The binder covered a patch of loops and strands on a bacterial Nudix hydrolase domain-containing protein. Two proline-containing loops made up most of this surface, presenting nonpolar side chains, exposed backbone and acidic groups.

Target sequence: MKKDVICPHCGKPYSCYRNPTPTTDVVIYEPGRGVVIITRANPPLGYALPGGFIDEGEQAEAAAVREMREETGLDVELTGLLGVYSRPDRDPRQHTLSVVFTGRPRDPEALRAGDDAAGAAFYPPDDLPEPLAFDHARILADFREVLAGRRMLGAVELPARKGDC

Starting sequence of the 66-residue minibinder: GMSPAERRAQYEYLMRLLYPVLAKLEREKPSPEKRERRVQHAITFLQNIGNEEALAEFKRLAAAQQ

Here is the predicted structure of the unmutated complex.
Amino acid sequence: MKKDVICPHCGKPYSCYRNPTPTTDVVIYEPGRGVVIITRANPPLGYALPGGFIDEGEQAEAAAVREMREETGLDVELTGLLGVYSRPDRDPRQHTLSVVFTGRPRDPEALRAGDDAAGAAFYPPDDLPEPLAFDHARILADFREVLAGRRMLGAVELPARKGDC
Amino acid sequence: GMSPAERRAQYEYLMRLLYPVLAKLEREKPSPEKRERRVQHAITFLQNIGNEEALAEFKRLAAAQQ
């Protein structure tokens, strides 16, 4: 839906689309260790999947890898697309959508909490911590269906490897 | 640095997150080991936030369920 907004330079209205804000999260999974869950330091509080906003000009897969390095210290190989989670009420701050990938850490021992998280750890997918923020309990239930073989992953497009140079 | 009003608002917000956790423990009645892990995860979450009133109240409520 288009909405008129006020230009901050001239004060005149102009028309723009009002869209949900795109984000990404990653279910980082290491067999024998579990799923990476962070503790959020800012509202909405709770345990959560690591993730963040997708920047203008940024491929979603690239944002996912970047956010994992920032929030968990992990270099993540994306293994699939779990789904797009876009219910209007999933984020109490604003309408966000999340493109959620699955991934495997290249070095699971490197896990650490980023500056914006109060903690990070692996948890068994069938024994996750509570409370979980956003709609992440639903996302993780879907991931358990993938582990059970009842749900398939979509393909990913590998991002350009800026950090590999 | 929180004001008394901000600290009270954070407490009430945290308890709104934790009451459903307690309700779920009552409803599902997990094994003692699983219950202890879930309770400890909520305690760790509250310790990371640093709200001592919410932490004390959660511990009291969790103990009262047993």

All structures and changes in binding described here were computational predictions, not experimental observations.

In the binder's first helix, Tyr13 and Leu17 lay against target Leu45, Val21 met target Glu130 and Pro131, and Lys24 paired with target Glu130. In the second helix, Arg37 paired with target Asp127, His41 and Phe45 flanked target Tyr47, and Asn48 and Ile49 touched target Ala118 and Leu45, respectively. Each candidate was made from, and compared with, the best design so far, called the reference.

The first candidate, with alanine in place of binder Leu17, was predicted to destabilize the complex. Leucine had rested on target Leu45, whereas alanine touched target Pro131, and binder Lys24 and His41 each lost some packing. A methyl group was probably too short to cover the target's leucine. The starting design remained the reference.

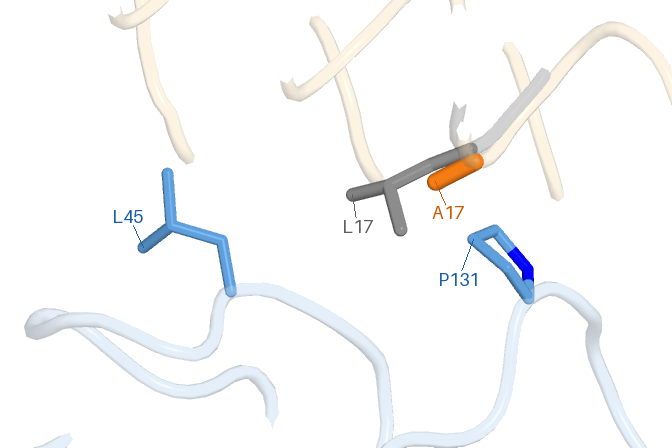
Alanine (orange) in place of binder Leu17 (gray), with target Leu45 and Pro131 in blue. Only one of the repeated predictions is pictured each time, with dashes for its possible hydrogen bonds; the text goes by what most predictions agree on, which may be fewer bonds.

Alanine in place of binder Val21 was also predicted to destabilize the complex. Valine had spanned target Glu130 and Pro131, but alanine reached only the glutamate. Elsewhere, binder Leu17, Lys24 and Asn48 lost packing contacts, suggesting that valine's fit against the proline ring helped seat the binder as a whole. Valine was kept.

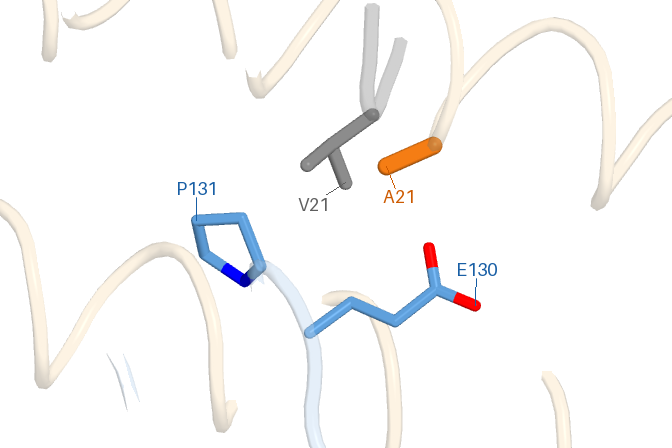
Alanine in place of binder Val21, beside target Glu130 and Pro131.

With lysine in place of binder Arg37, the predicted stability of the complex was essentially unchanged. Arginine had formed a salt bridge with target Asp127, which lysine only grazed despite its positive charge. The bridge therefore seemed to contribute little, as is common for charge pairs that compete with water. The mutation was not adopted.

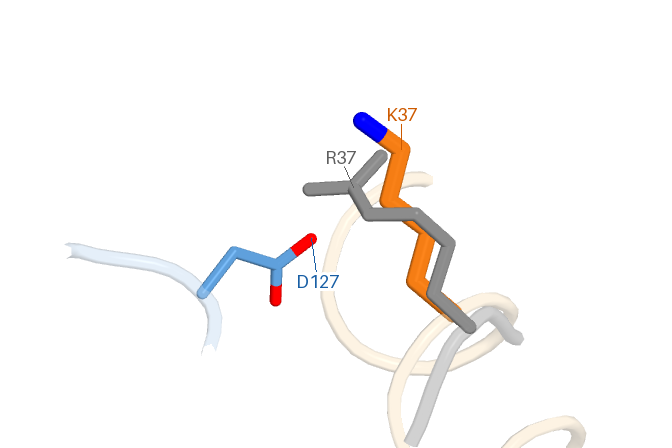
Lysine in place of binder Arg37, shown with target Asp127.

Isoleucine in place of binder His41 was predicted to destabilize the complex severely. Histidine had nestled among target Tyr47, Tyr123 and Pro129, with its backbone hydrogen-bonded to that Tyr47. The candidate could not be placed reliably on the target, so its contacts were unknown. A branched aliphatic group may have fitted poorly where a flat, polar ring had been, and histidine stayed.

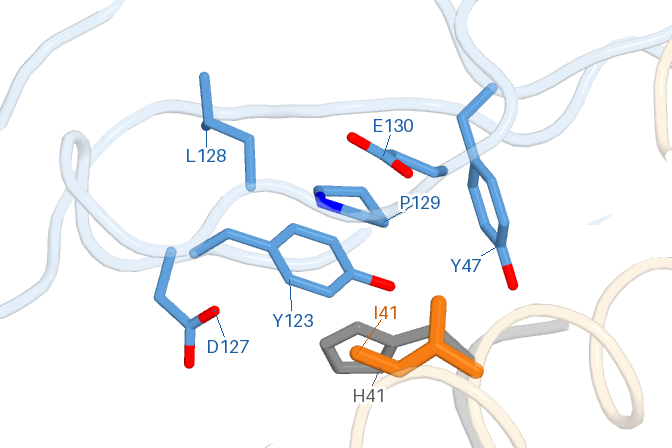
Isoleucine in place of binder His41, among target residues including Tyr47, Tyr123 and Pro129.

A large destabilization was predicted for methionine in place of binder Phe45. Phenylalanine had reached both target loops, touching Leu45, Gly46 and Tyr47 in one and Pro131 in the other, while its backbone hydrogen-bonded to target Tyr47. No dependable arrangement emerged with methionine, whose flexible chain is nonpolar but presumably could not replace the ring's broad face. The candidate was dropped.

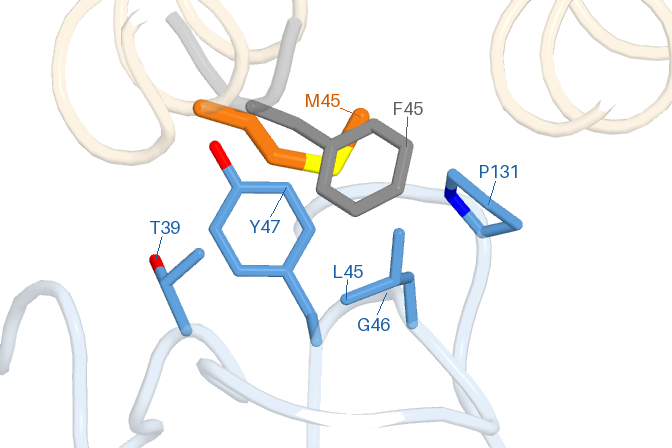
Methionine in place of binder Phe45, with target Thr39, Leu45, Gly46, Tyr47 and Pro131.

Glutamate in place of binder Val21 was predicted to destabilize the complex greatly. Its binding geometry was uncertain, but valine's position against target Glu130 and Pro131 suggested a cause: the mutation would bring a negative charge next to another and take nonpolar cover from the proline. The reference did not change.

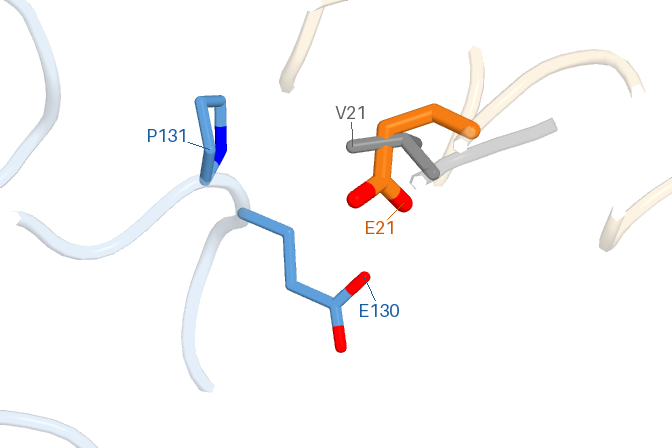
Glutamate in place of binder Val21, near target Glu130 and Pro131.

The next candidate carried tryptophan in place of binder Leu17 and was predicted to destabilize the complex sharply. No trustworthy model showed what replaced leucine's contact with target Leu45. The bulky indole may have crowded the interface, which together with the alanine result pointed to a space suited to a medium-sized side chain. Leucine was retained.

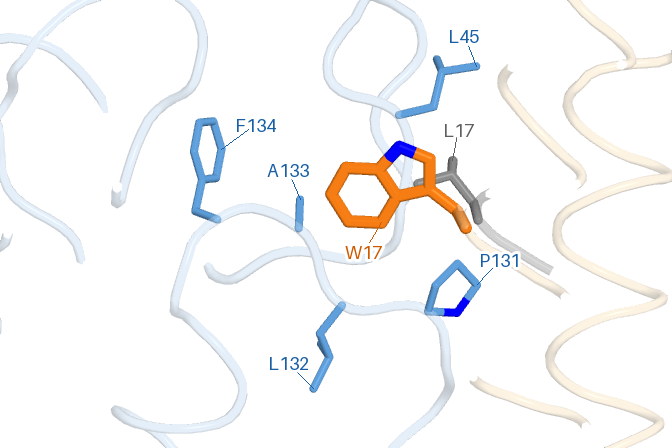
Tryptophan in place of binder Leu17, with target Leu45, Pro131, Leu132, Ala133 and Phe134.

Proline in place of binder Leu17 likewise brought a large predicted destabilization and was discarded. The binder's placement was unresolved. Proline lacks the reach that leucine had toward target Leu45, and it has no amide hydrogen for helical hydrogen bonding, so it may also have distorted the first helix.

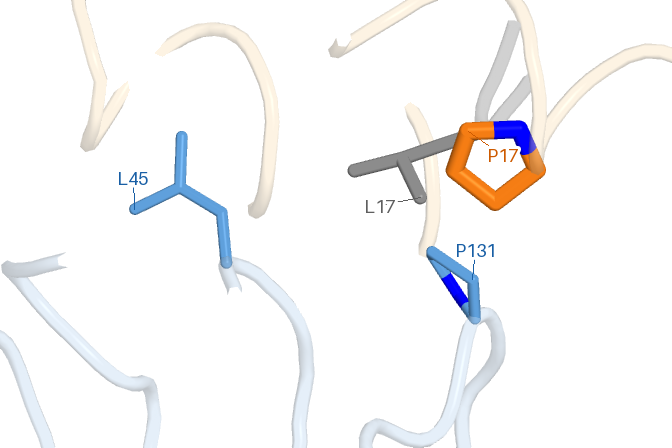
Proline in place of binder Leu17, beside target Leu45 and Pro131.

Isoleucine in place of binder Arg37 was predicted to stabilize the complex. The salt bridge to target Asp127 disappeared, and isoleucine hardly met that residue. Binder Tyr13 gained a contact with target Pro43, while binder His41 stopped packing against target Tyr47. These shifts did not clearly explain the gain, though they agreed with the lysine result that the bridge was dispensable. This candidate became the reference.

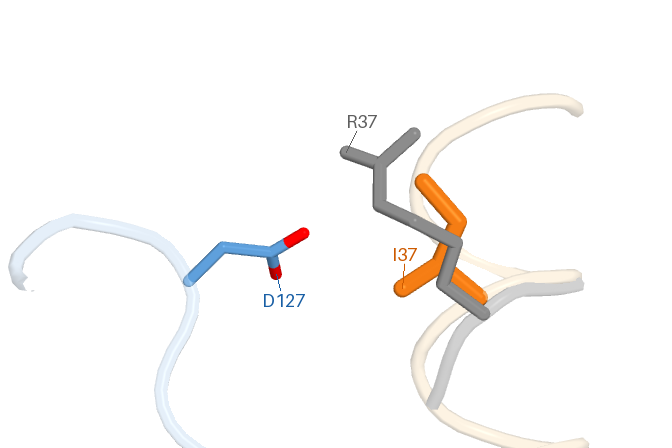
Isoleucine in place of binder Arg37, shown with target Asp127.

On the Ile37 background, histidine in place of binder Phe45 was predicted to destabilize the complex strongly. In the reference, phenylalanine touched target Thr39 as well as Leu45, Gly46, Tyr47 and Pro131, but the candidate had no well-defined position. Aromatic character alone appeared insufficient, perhaps because imidazole is smaller and more costly to strip of water. Phenylalanine stayed.

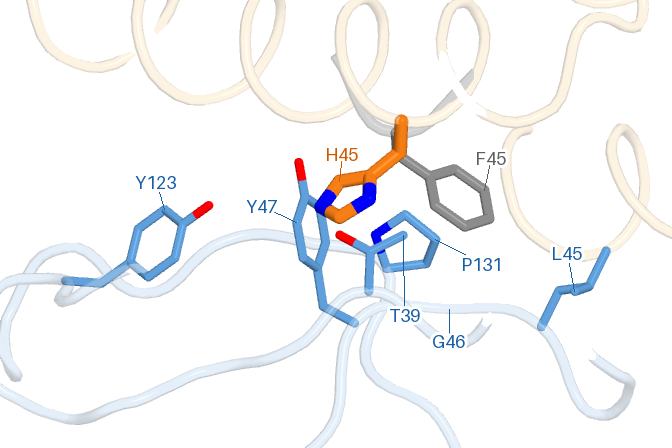
Histidine in place of binder Phe45, overlaid on the reference's pose, with target residues including Leu45, Tyr47 and Pro131.

Leucine in place of binder His41 was heavily destabilizing in the prediction and was set aside. Histidine had lain against target Tyr123 and Pro129 and kept its backbone hydrogen bond to target Tyr47; leucine's contacts could not be assigned. Because leucine suits helices well, the earlier isoleucine result now seemed unlikely to reflect branching near the backbone alone.

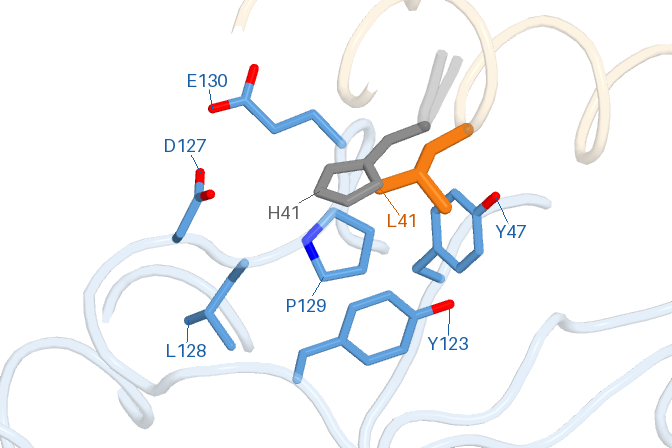
Leucine in place of binder His41, with target Tyr47, Tyr123 and the loop from Asp127 to Glu130.

Arginine in place of binder Tyr13 was predicted to destabilize the complex. Tyrosine had leaned on target Pro43 and Leu45 and hydrogen-bonded to the latter's backbone, whereas arginine merely brushed both. Binder Ile49 also left target Leu45. New contacts from binder His41 to target Asp127 and from binder Asn48 to target Thr39 apparently did not make up for the looser hold on this loop, and the reference stood.

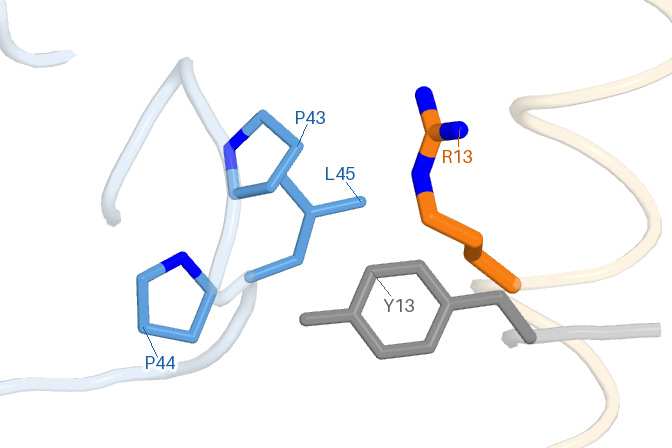
Arginine in place of binder Tyr13, beside target Pro43, Pro44 and Leu45.

For methionine in place of binder His41, the prediction was a much less stable complex. Again no reliable bound structure was obtained. Even an unbranched, adaptable chain did not substitute for histidine against target Tyr123 and Pro129, suggesting that ring shape, polarity or both mattered. Histidine was kept.

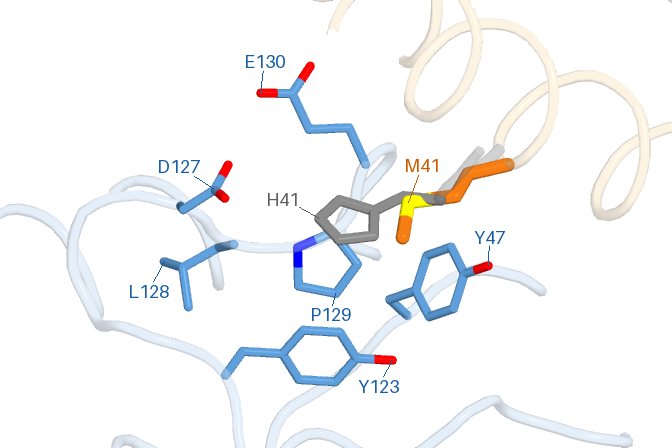
Methionine in place of binder His41, among target residues including Tyr47, Tyr123 and Pro129.

Leucine in place of binder Lys24 was predicted to destabilize the complex by a wide margin. Lysine had both lain along target Glu130 and formed a salt bridge with it. The candidate's orientation was uncertain, but leucine could offer that carboxylate no charged partner, a likely part of the cost. The mutation was not carried forward.

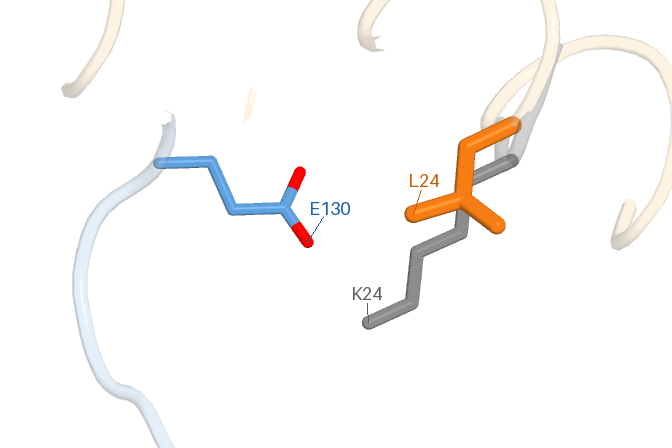
Leucine in place of binder Lys24, shown with target Glu130.

Glutamate in place of binder Tyr13 was predicted to stabilize the complex. It gave up tyrosine's contact with target Pro43 but preserved both the packing against target Leu45 and the hydrogen bond to its backbone. Binder Asn48 gained packing with target Thr39, and binder Ile49 lost target Leu45. A carboxylate is a good acceptor for a backbone amide, which could explain why glutamate suited this loop and arginine, a donor, did not. The new reference carried Glu13 and Ile37.

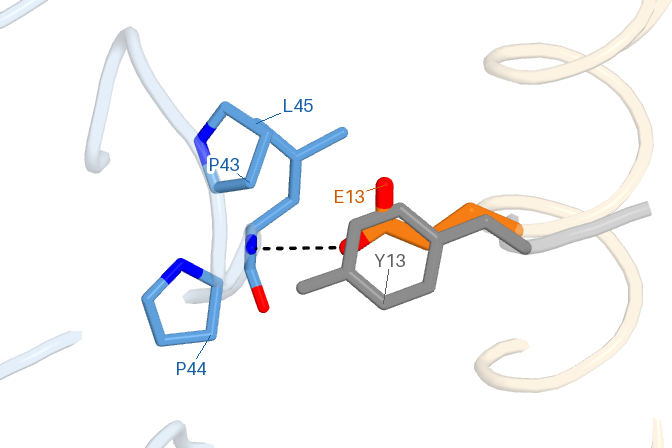
Glutamate in place of binder Tyr13, beside target Pro43, Pro44 and Leu45.

Glycine in place of binder Glu13 produced a large predicted destabilization. The hydrogen bond and packing with target Leu45 were both gone, and glycine made no lasting contact with the target. The position evidently needed a side chain that engaged the loop, although glycine's flexibility may also have weakened the helix. Glutamate remained.

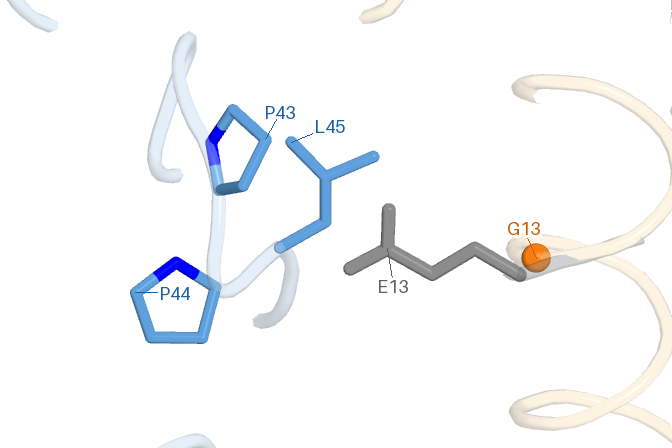
Glycine in place of binder Glu13, near target Pro43, Pro44 and Leu45.

Methionine in place of binder Lys24 was predicted to destabilize the complex. Lysine's salt bridge and packing with target Glu130 gave way to a glancing contact. Binder Arg38 formed its own bridge to that glutamate, seemingly without making up the loss. Both neutral replacements thus argued for a positive charge at position 24, and lysine was retained.

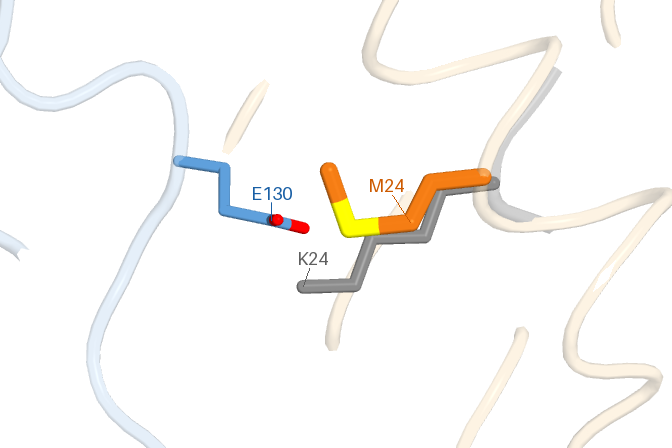
Methionine in place of binder Lys24, shown with target Glu130.

The candidate with glutamine in place of binder Asn48 was predicted to stabilize the complex. Like asparagine, glutamine hydrogen-bonded to target Thr39 and lay against target Thr39 and Ala118, so the contacts did not account for the gain. Its extra methylene may have let the amide reach from the second helix with less strain. The mutation was adopted.

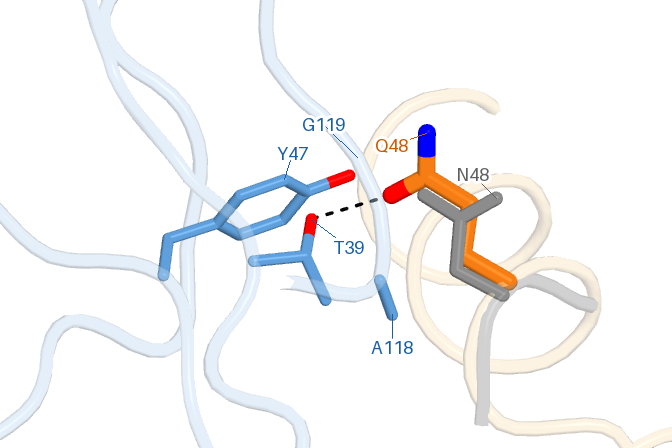
Glutamine in place of binder Asn48, with target Thr39, Tyr47, Ala118 and Gly119.

That candidate was the best design overall. It combined glutamate in place of Tyr13, isoleucine in place of Arg37 and glutamine in place of Asn48, and was predicted to form a far more stable complex than the starting design. Its interface was modelled with confidence, and also showed binder Leu14 against target Leu45 and binder Leu17 and Leu18 against target Pro131.

Final sequence: GMSPAERRAQYEELMRLLYPVLAKLEREKPSPEKREIRVQHAITFLQQIGNEEALAEFKRLAAAQQ

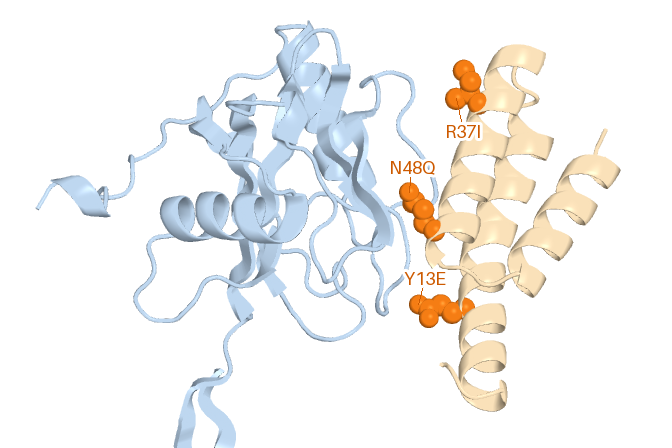
The whole final complex, with the target in pale blue, the binder in pale orange and the side chains that differ from the start as orange spheres.

The predictions favored a binder that covered target Leu45, Tyr47, Tyr123, Pro129 and Pro131 with closely fitting side chains. On the binder, that meant phenylalanine at 45 spanning both loops, histidine at 41, and moderately sized nonpolar residues at 17 and 21, here leucine and valine. Around this core they favored glutamate at 13 to bond with the backbone of target Leu45, lysine at 24 to pair with target Glu130, and glutamine at 48 to meet target Thr39. Binder position 37 needed no salt bridge to target Asp127 and fared better with isoleucine.

The predictions disfavored methionine or histidine at binder position 45, aliphatic side chains at 41, alanine at 17 or 21, and tryptophan or proline at 17. They also weighed against arginine or glycine at 13, and against facing target Glu130 with an acid at binder position 21 or a nonpolar residue at 24.